Researcher: The target is an FHA domain-containing protein: MHTAIGPFTLEFWKEGRTRERRSGLRGTVPEFGEVVLTAPLPLKHTPGSVVSEVRGPSIPTAVFETRGIHTDATDLPTLNGSTLRVGDALVHLRRNRFGLTLRARALHFRYGGDHYRLRAVSRKRFVLTRRADDEDPGVALTAKQSGLGGGRKLVVRTTGRAVAADIALVALFAGVDRAPLTRGGAVRAALGRSARLLAESQA

The starting minibinder is: DEDDEDEEERRRRFLRKLLIIFLIPISTLPIVLEDFMENGDEDDEEELEEVLEMFVEFFEELLEAYERNQ

Modeller: All structures and effects on binding here are computed estimates, not measurements.

Researcher: In the first round, how does T28N/G40D affect binding?

Modeller: Unfavourably: predicted binding suffers. Binder T28, in helix 1, rests against target L100, while loop residue G40 grazes target R183. The variant has no reliable pose. Asparagine may be too polar beside leucine, but the loop mutation could also matter.

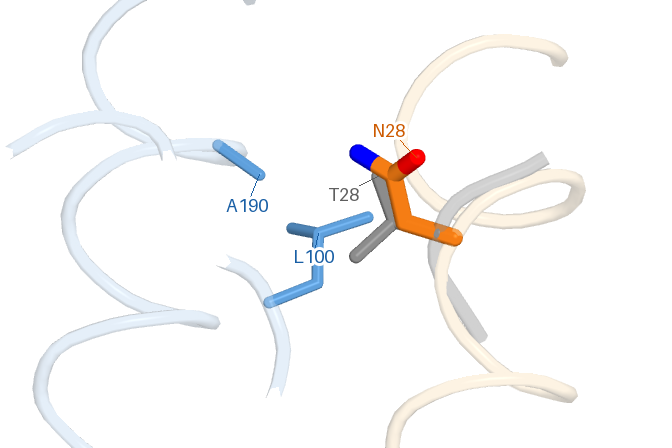
T28N beside target L100 and A190, with the old side chain gray, the new one orange and target residues blue. In every panel, a dashed line is a polar contact in that particular model; the text follows the consensus of the predictions, so the two can differ.

Researcher: Does I24V/D35P bind less well than the parent, our best design so far?

Modeller: Yes, it is predicted to bind less well, and its placement is uncertain. In helix 1, I24 only brushes the target, but D35 touches target T101 and forms a salt bridge with target R183. Proline removes that charge and may distort the helix.

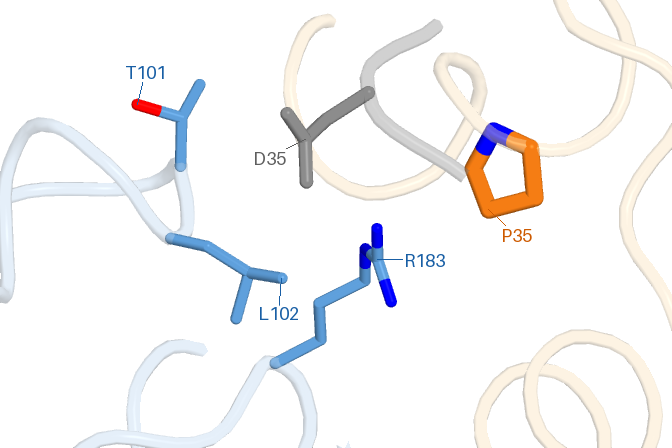
D35P overlaid on the parent's pose, near target T101, L102 and R183.

Researcher: Does D35A/A65F hold on more tightly?

Modeller: Seemingly not; its modelled grip loosens, with no dependable pose. Alanine suits a helix but also forfeits the bridge to target R183, suggesting that D35's charge matters. Alternatively, phenylalanine may be too large where A65, in helix 2, meets target L198.

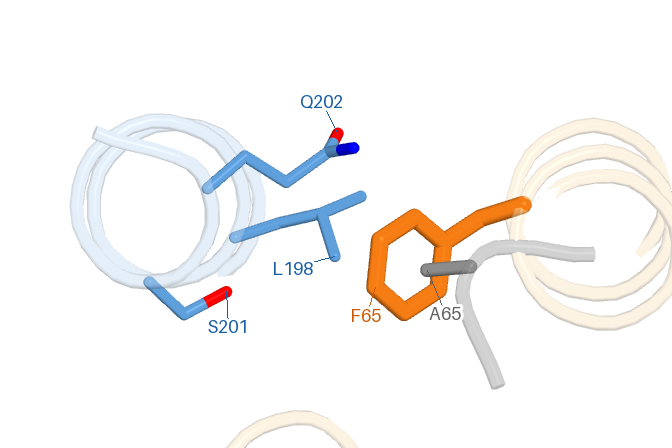
A65F beside target L198, S201 and Q202.

Researcher: Does binding survive F14M/I21M/E47P/E50I intact?

Modeller: No, predicted binding weakens. In the parent's helix 1, F14 meets target S201, and I21 meets target S194, L197 and L198. In helix 2, E47 hydrogen-bonds to the target backbone at R183 and G184, and E50 pairs with target R123. Proline cannot replace E47's bonds, but four mutations and an unresolved pose leave the cause open.

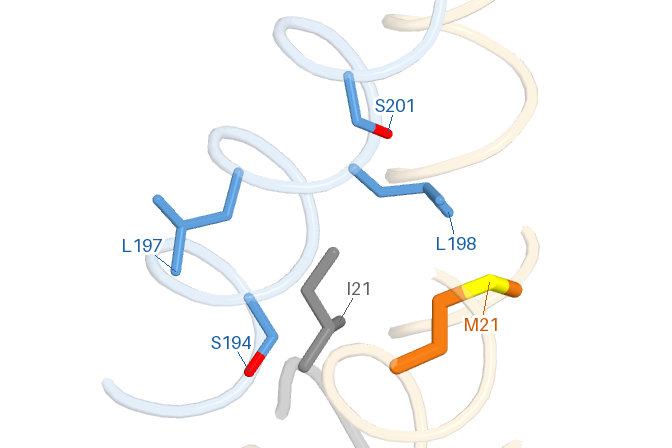
I21M overlaid on the parent's pose, near target S194, L197 and L198.

Researcher: Is I24Q/F36R predicted to be the better binder?

Modeller: No, predicted worse, without a convincing pose. Both mutations make helix 1 more polar. Binder F36 lies against target R183, so an arginine there might be repelled.

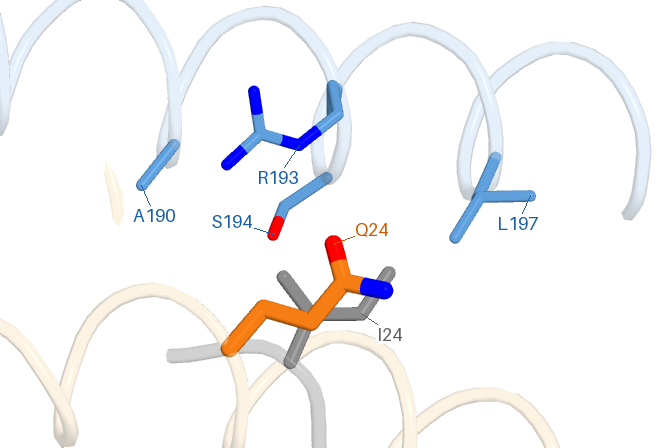
I24Q beside target A190, R193, S194 and L197.

Researcher: Were the binder to carry G40E/E47Y, how would it fare?

Modeller: Likely worse than the parent, and the prediction cannot place it securely. Tyrosine, like proline earlier, removes the binder carboxylate that bonds to the target backbone at R183 and G184. Losing the flexible loop glycine could contribute too.

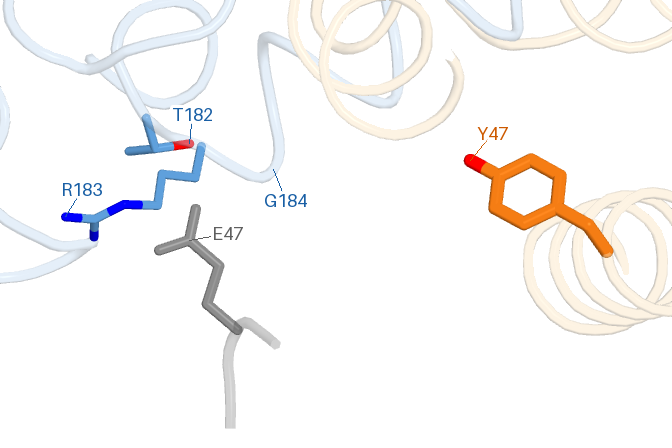
E47Y overlaid on the parent's pose, near target T182, R183 and G184.

Researcher: What is the effect of P30I/D43F?

Modeller: Favourable: predicted binding improves greatly, and this becomes the parent. Neither new residue touches the target steadily. The salt bridge from loop residue D43 to target R125 disappears, as do those made by binder D41, D44 and E46. Meanwhile, I21 gains a backbone hydrogen bond to target S194, P25 settles against that serine, and T28 reaches target A186. Replacing P30 may let helix 1 sit better, though the two mutations' effects cannot be separated.

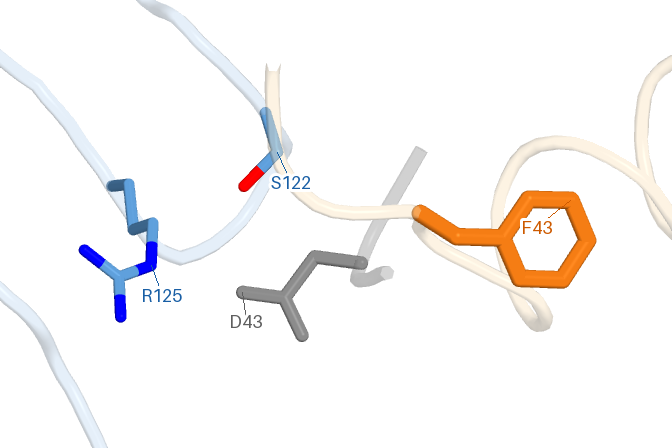
D43F beside target S122 and R125.

Researcher: Does E2D/T28D bind less well than this parent?

Modeller: Yes, far less well in the prediction, with no settled pose. Binder E2, near the N-terminus, has no lasting contact, but T28 now sits against target A186, V187 and A190. Burying a charge in that nonpolar patch is probably costly.

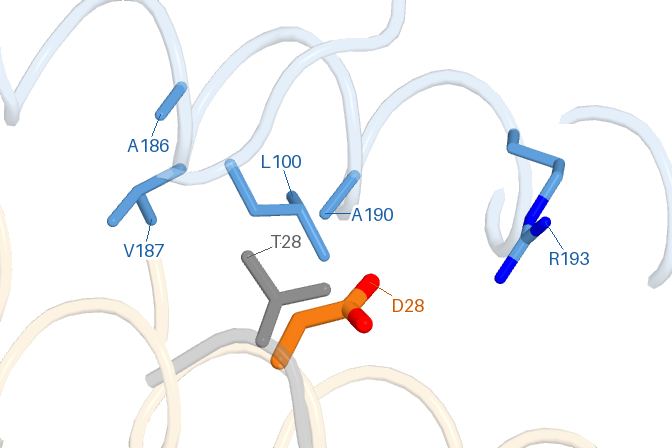
T28D among target L100, A186, V187, A190 and R193.

Researcher: Does T28D/E61L grip the target more tightly?

Modeller: Seemingly not; its computed grip loosens sharply. Binder D28 lies against target L100 and A190, again putting charge on nonpolar surface. Binder V32 shifts from target V187 to L100, and E47 loses a salt bridge to target R188. Position 61, in helix 2, only skims the target before and after, so T28D is the likelier cause.

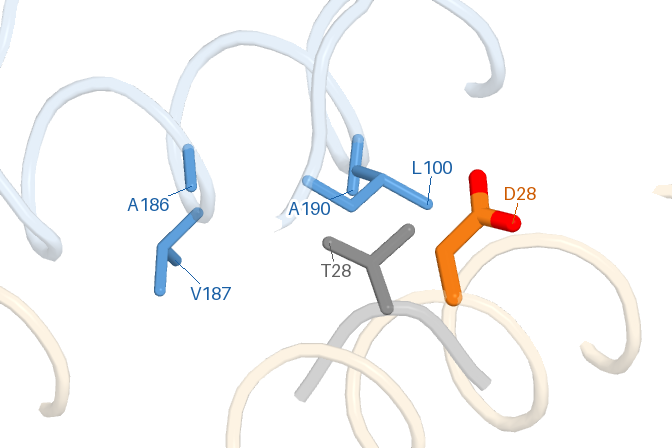
T28D beside target L100, A186, V187 and A190.

Researcher: Does binding come through E2D/M54L intact?

Modeller: No, it is predicted to weaken. In helix 2, M54 contacts target R188 and L191, whereas leucine contacts V187 and R188. Binder E47 loses its bridge to target R188 and T28 leaves target A186, although D44 gains a hydrogen bond to target S122. Flexible methionine may fit here better than branched leucine.

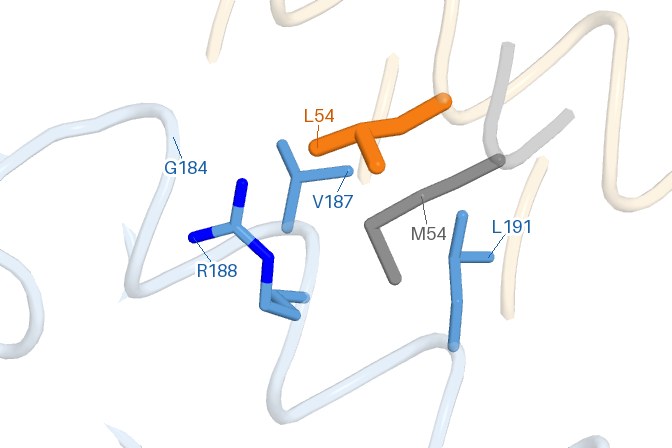
M54L beside target G184, V187, R188 and L191.

Researcher: Is I21F/F36D expected to bind better?

Modeller: No, it is predicted to be far worse, with no trustworthy pose. Phenylalanine may crowd I21's site against target S194, L197 and L198. Aspartate could in principle pair with target R183, but it gives up the broad ring that binder F36 lays against that arginine.

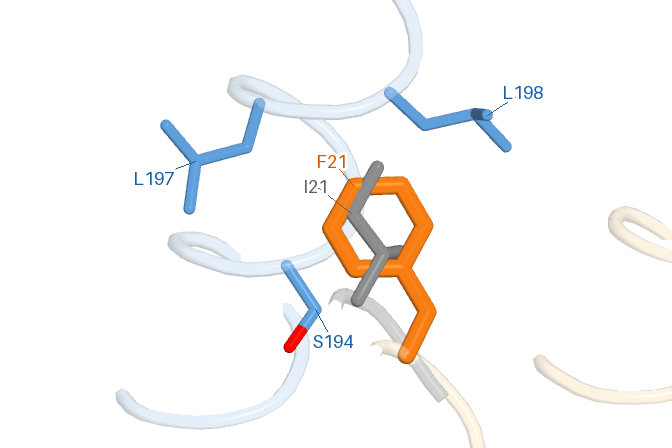
I21F beside target S194, L197 and L198.

Researcher: How would the binder fare with L18V/E47K?

Modeller: Much worse than the parent, by prediction, and its position is unclear. L18, in helix 1, hardly reaches target L198. Binder E47, however, hydrogen-bonds to target T182 and the G184 backbone, and pairs with target R188. Lysine reverses the charge and probably disrupts this network.

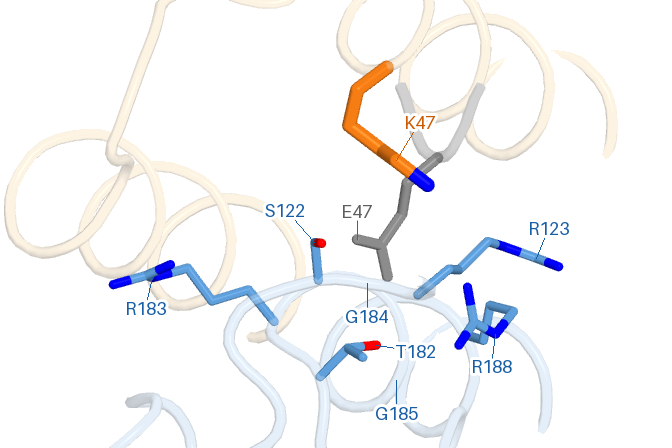
E47K overlaid on the parent's pose, near target R123, T182, G184 and R188.

Researcher: Characterise the effect of E2D/P25A.

Modeller: Favourable: modelled binding improves, and both mutations carry forward. Binder P25 contacts target A190, L191 and S194, while alanine merely grazes L191. Binder I21 loses target S194, but F14 gains target S201, and loop residue E42 gains target V121 and a salt bridge to R119. Since D2 makes no steady contact, a more regular helix 1 is a plausible explanation.

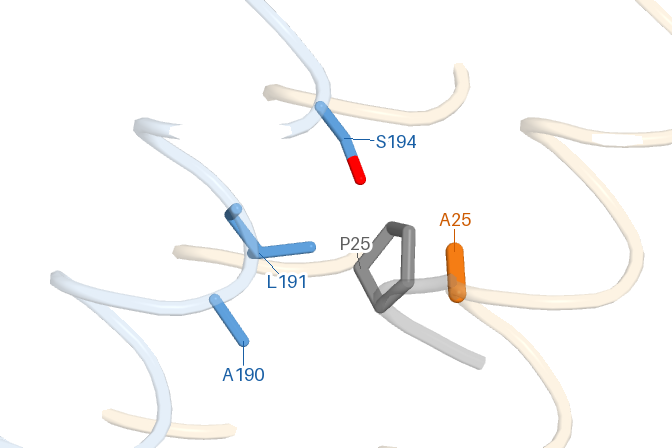
P25A beside target A190, L191 and S194.

Researcher: Does E7P/E50L/E53R/E61L bind less well than that parent?

Modeller: No, it is predicted to bind better and becomes the parent. Binder positions 7, in helix 1, and 53, in helix 2, make no stable contact. E50L trades salt bridges with target R123 and R188 for light contact with G184 and R188, and L61 meets target L198 as glutamate did. Binder R68 loses its hydrogen bond to target Q202, but the loop engages further: E42 adds target L102 and a backbone hydrogen bond to R183, and D44 pairs with target R125. The contacts do not reveal which mutation helps.

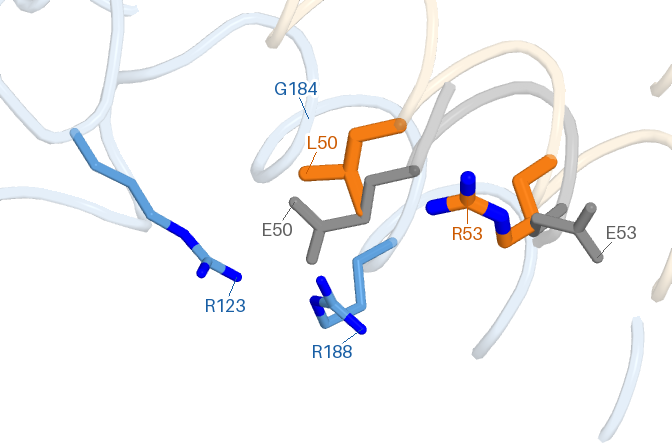
E50L/E53R with target R123, G184 and R188.

Researcher: Does T28D/F55H hold the target more firmly?

Modeller: Seemingly not; its predicted hold is far weaker, with no clear pose. Binder T28 touches target L100, and F55, in helix 2, covers target V187 and L191. Both replacements are more polar and probably suit these hydrophobic partners poorly.

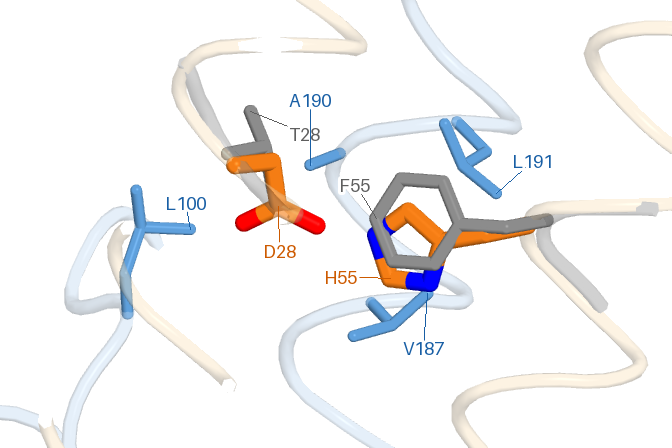
T28D/F55H overlaid on the parent's pose, near target L100, V187, A190 and L191.

Researcher: Does binding withstand L18A/I21R/E42D/V51I?

Modeller: No, computed binding drops steeply and the pose is unresolved. I21R brings charge to target L197 and L198. E42D shortens the side chain reaching target R119, and V51I adds bulk where helix 2 meets target R183 and V187. Any of these, or trimming L18, could contribute.

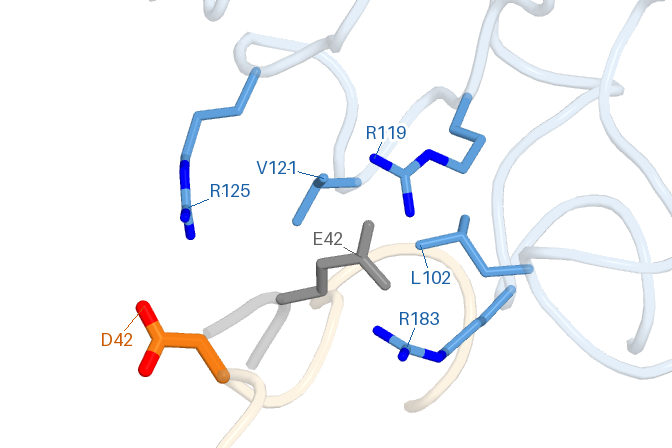
E42D overlaid on the parent's pose, near target L102, R119, V121 and R183.

Researcher: Is V51L/M54Q predicted to be the better binder?

Modeller: No, predicted worse. Binder L51 retains target R183 and V187, while Q54 still touches V187 and R188 and adds hydrogen bonds to the target backbone. However, binder E42 loses its links to target L102, R119 and R183. The new bonds may not repay those losses or the cost of burying an amide.

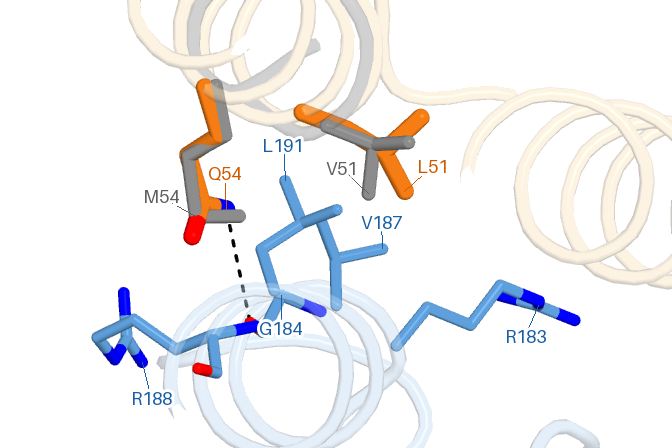
V51L/M54Q beside target R183, G184, V187 and R188.

Researcher: Were the binder to carry V32F/D44L, how would it compare?

Modeller: It is expected to fare far worse, with no credible pose. V32, in helix 1, fits against target V187, where phenylalanine may be too bulky. In the loop, leucine cannot reproduce D44's hydrogen bond to target S122 or its salt bridge to R125.

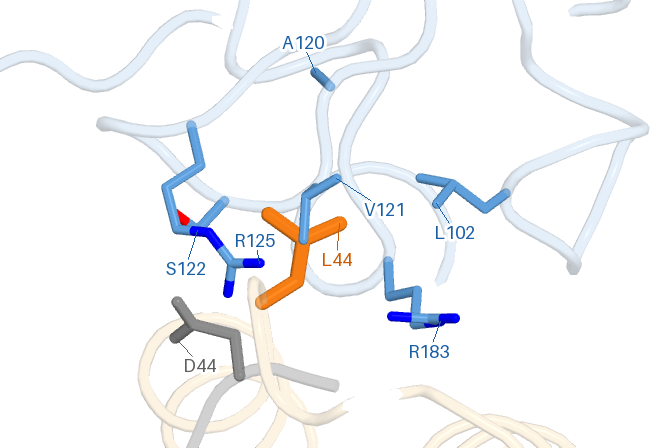
D44L overlaid on the parent's pose, near target V121, S122 and R125.

Researcher: Which design is best overall?

Modeller: The one carrying E2D/E7P/P25A/P30I/D43F/E50L/E53R/E61L. It has a confidently modelled interface and is predicted to bind far better than the start.

Its sequence is: DDDDEDPEERRRRFLRKLLIIFLIAISTLIIVLEDFMENGDEFDEEELELVLRMFVEFFELLLEAYERNQ

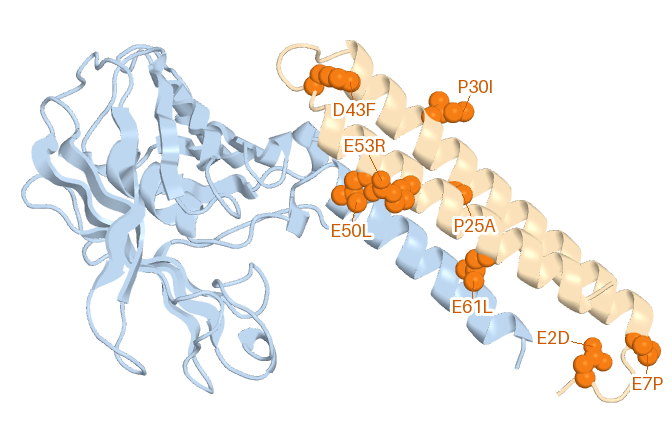
The final complex, with the target pale blue, the binder pale orange and side chains that differ from the start as orange spheres.

Researcher: What does this target want from a binder?

Modeller: The predictions favour a hydrophobic face along the target helix from V187 to L198, supplied by binder F14, I21, V32, V51, M54, F55, F58, L61 and A65, with uncharged T28 and I31 against target L100. They also favour precisely placed acids: D35 for target R183, with binder F36 alongside; E42 for target R119; D44 for target S122 and R125; and E47 for target T182 and the G184 backbone. Other salt bridges, such as those from binder positions 43 and 50, appear dispensable, and the favoured designs drop the prolines from the middle of helix 1.

They argue against charge at binder positions 21 and 28, bulky rings at 21, 32 and 65, and replacing D35, F36, E47 or M54. Every round combines mutations, so these preferences for individual positions remain inferences.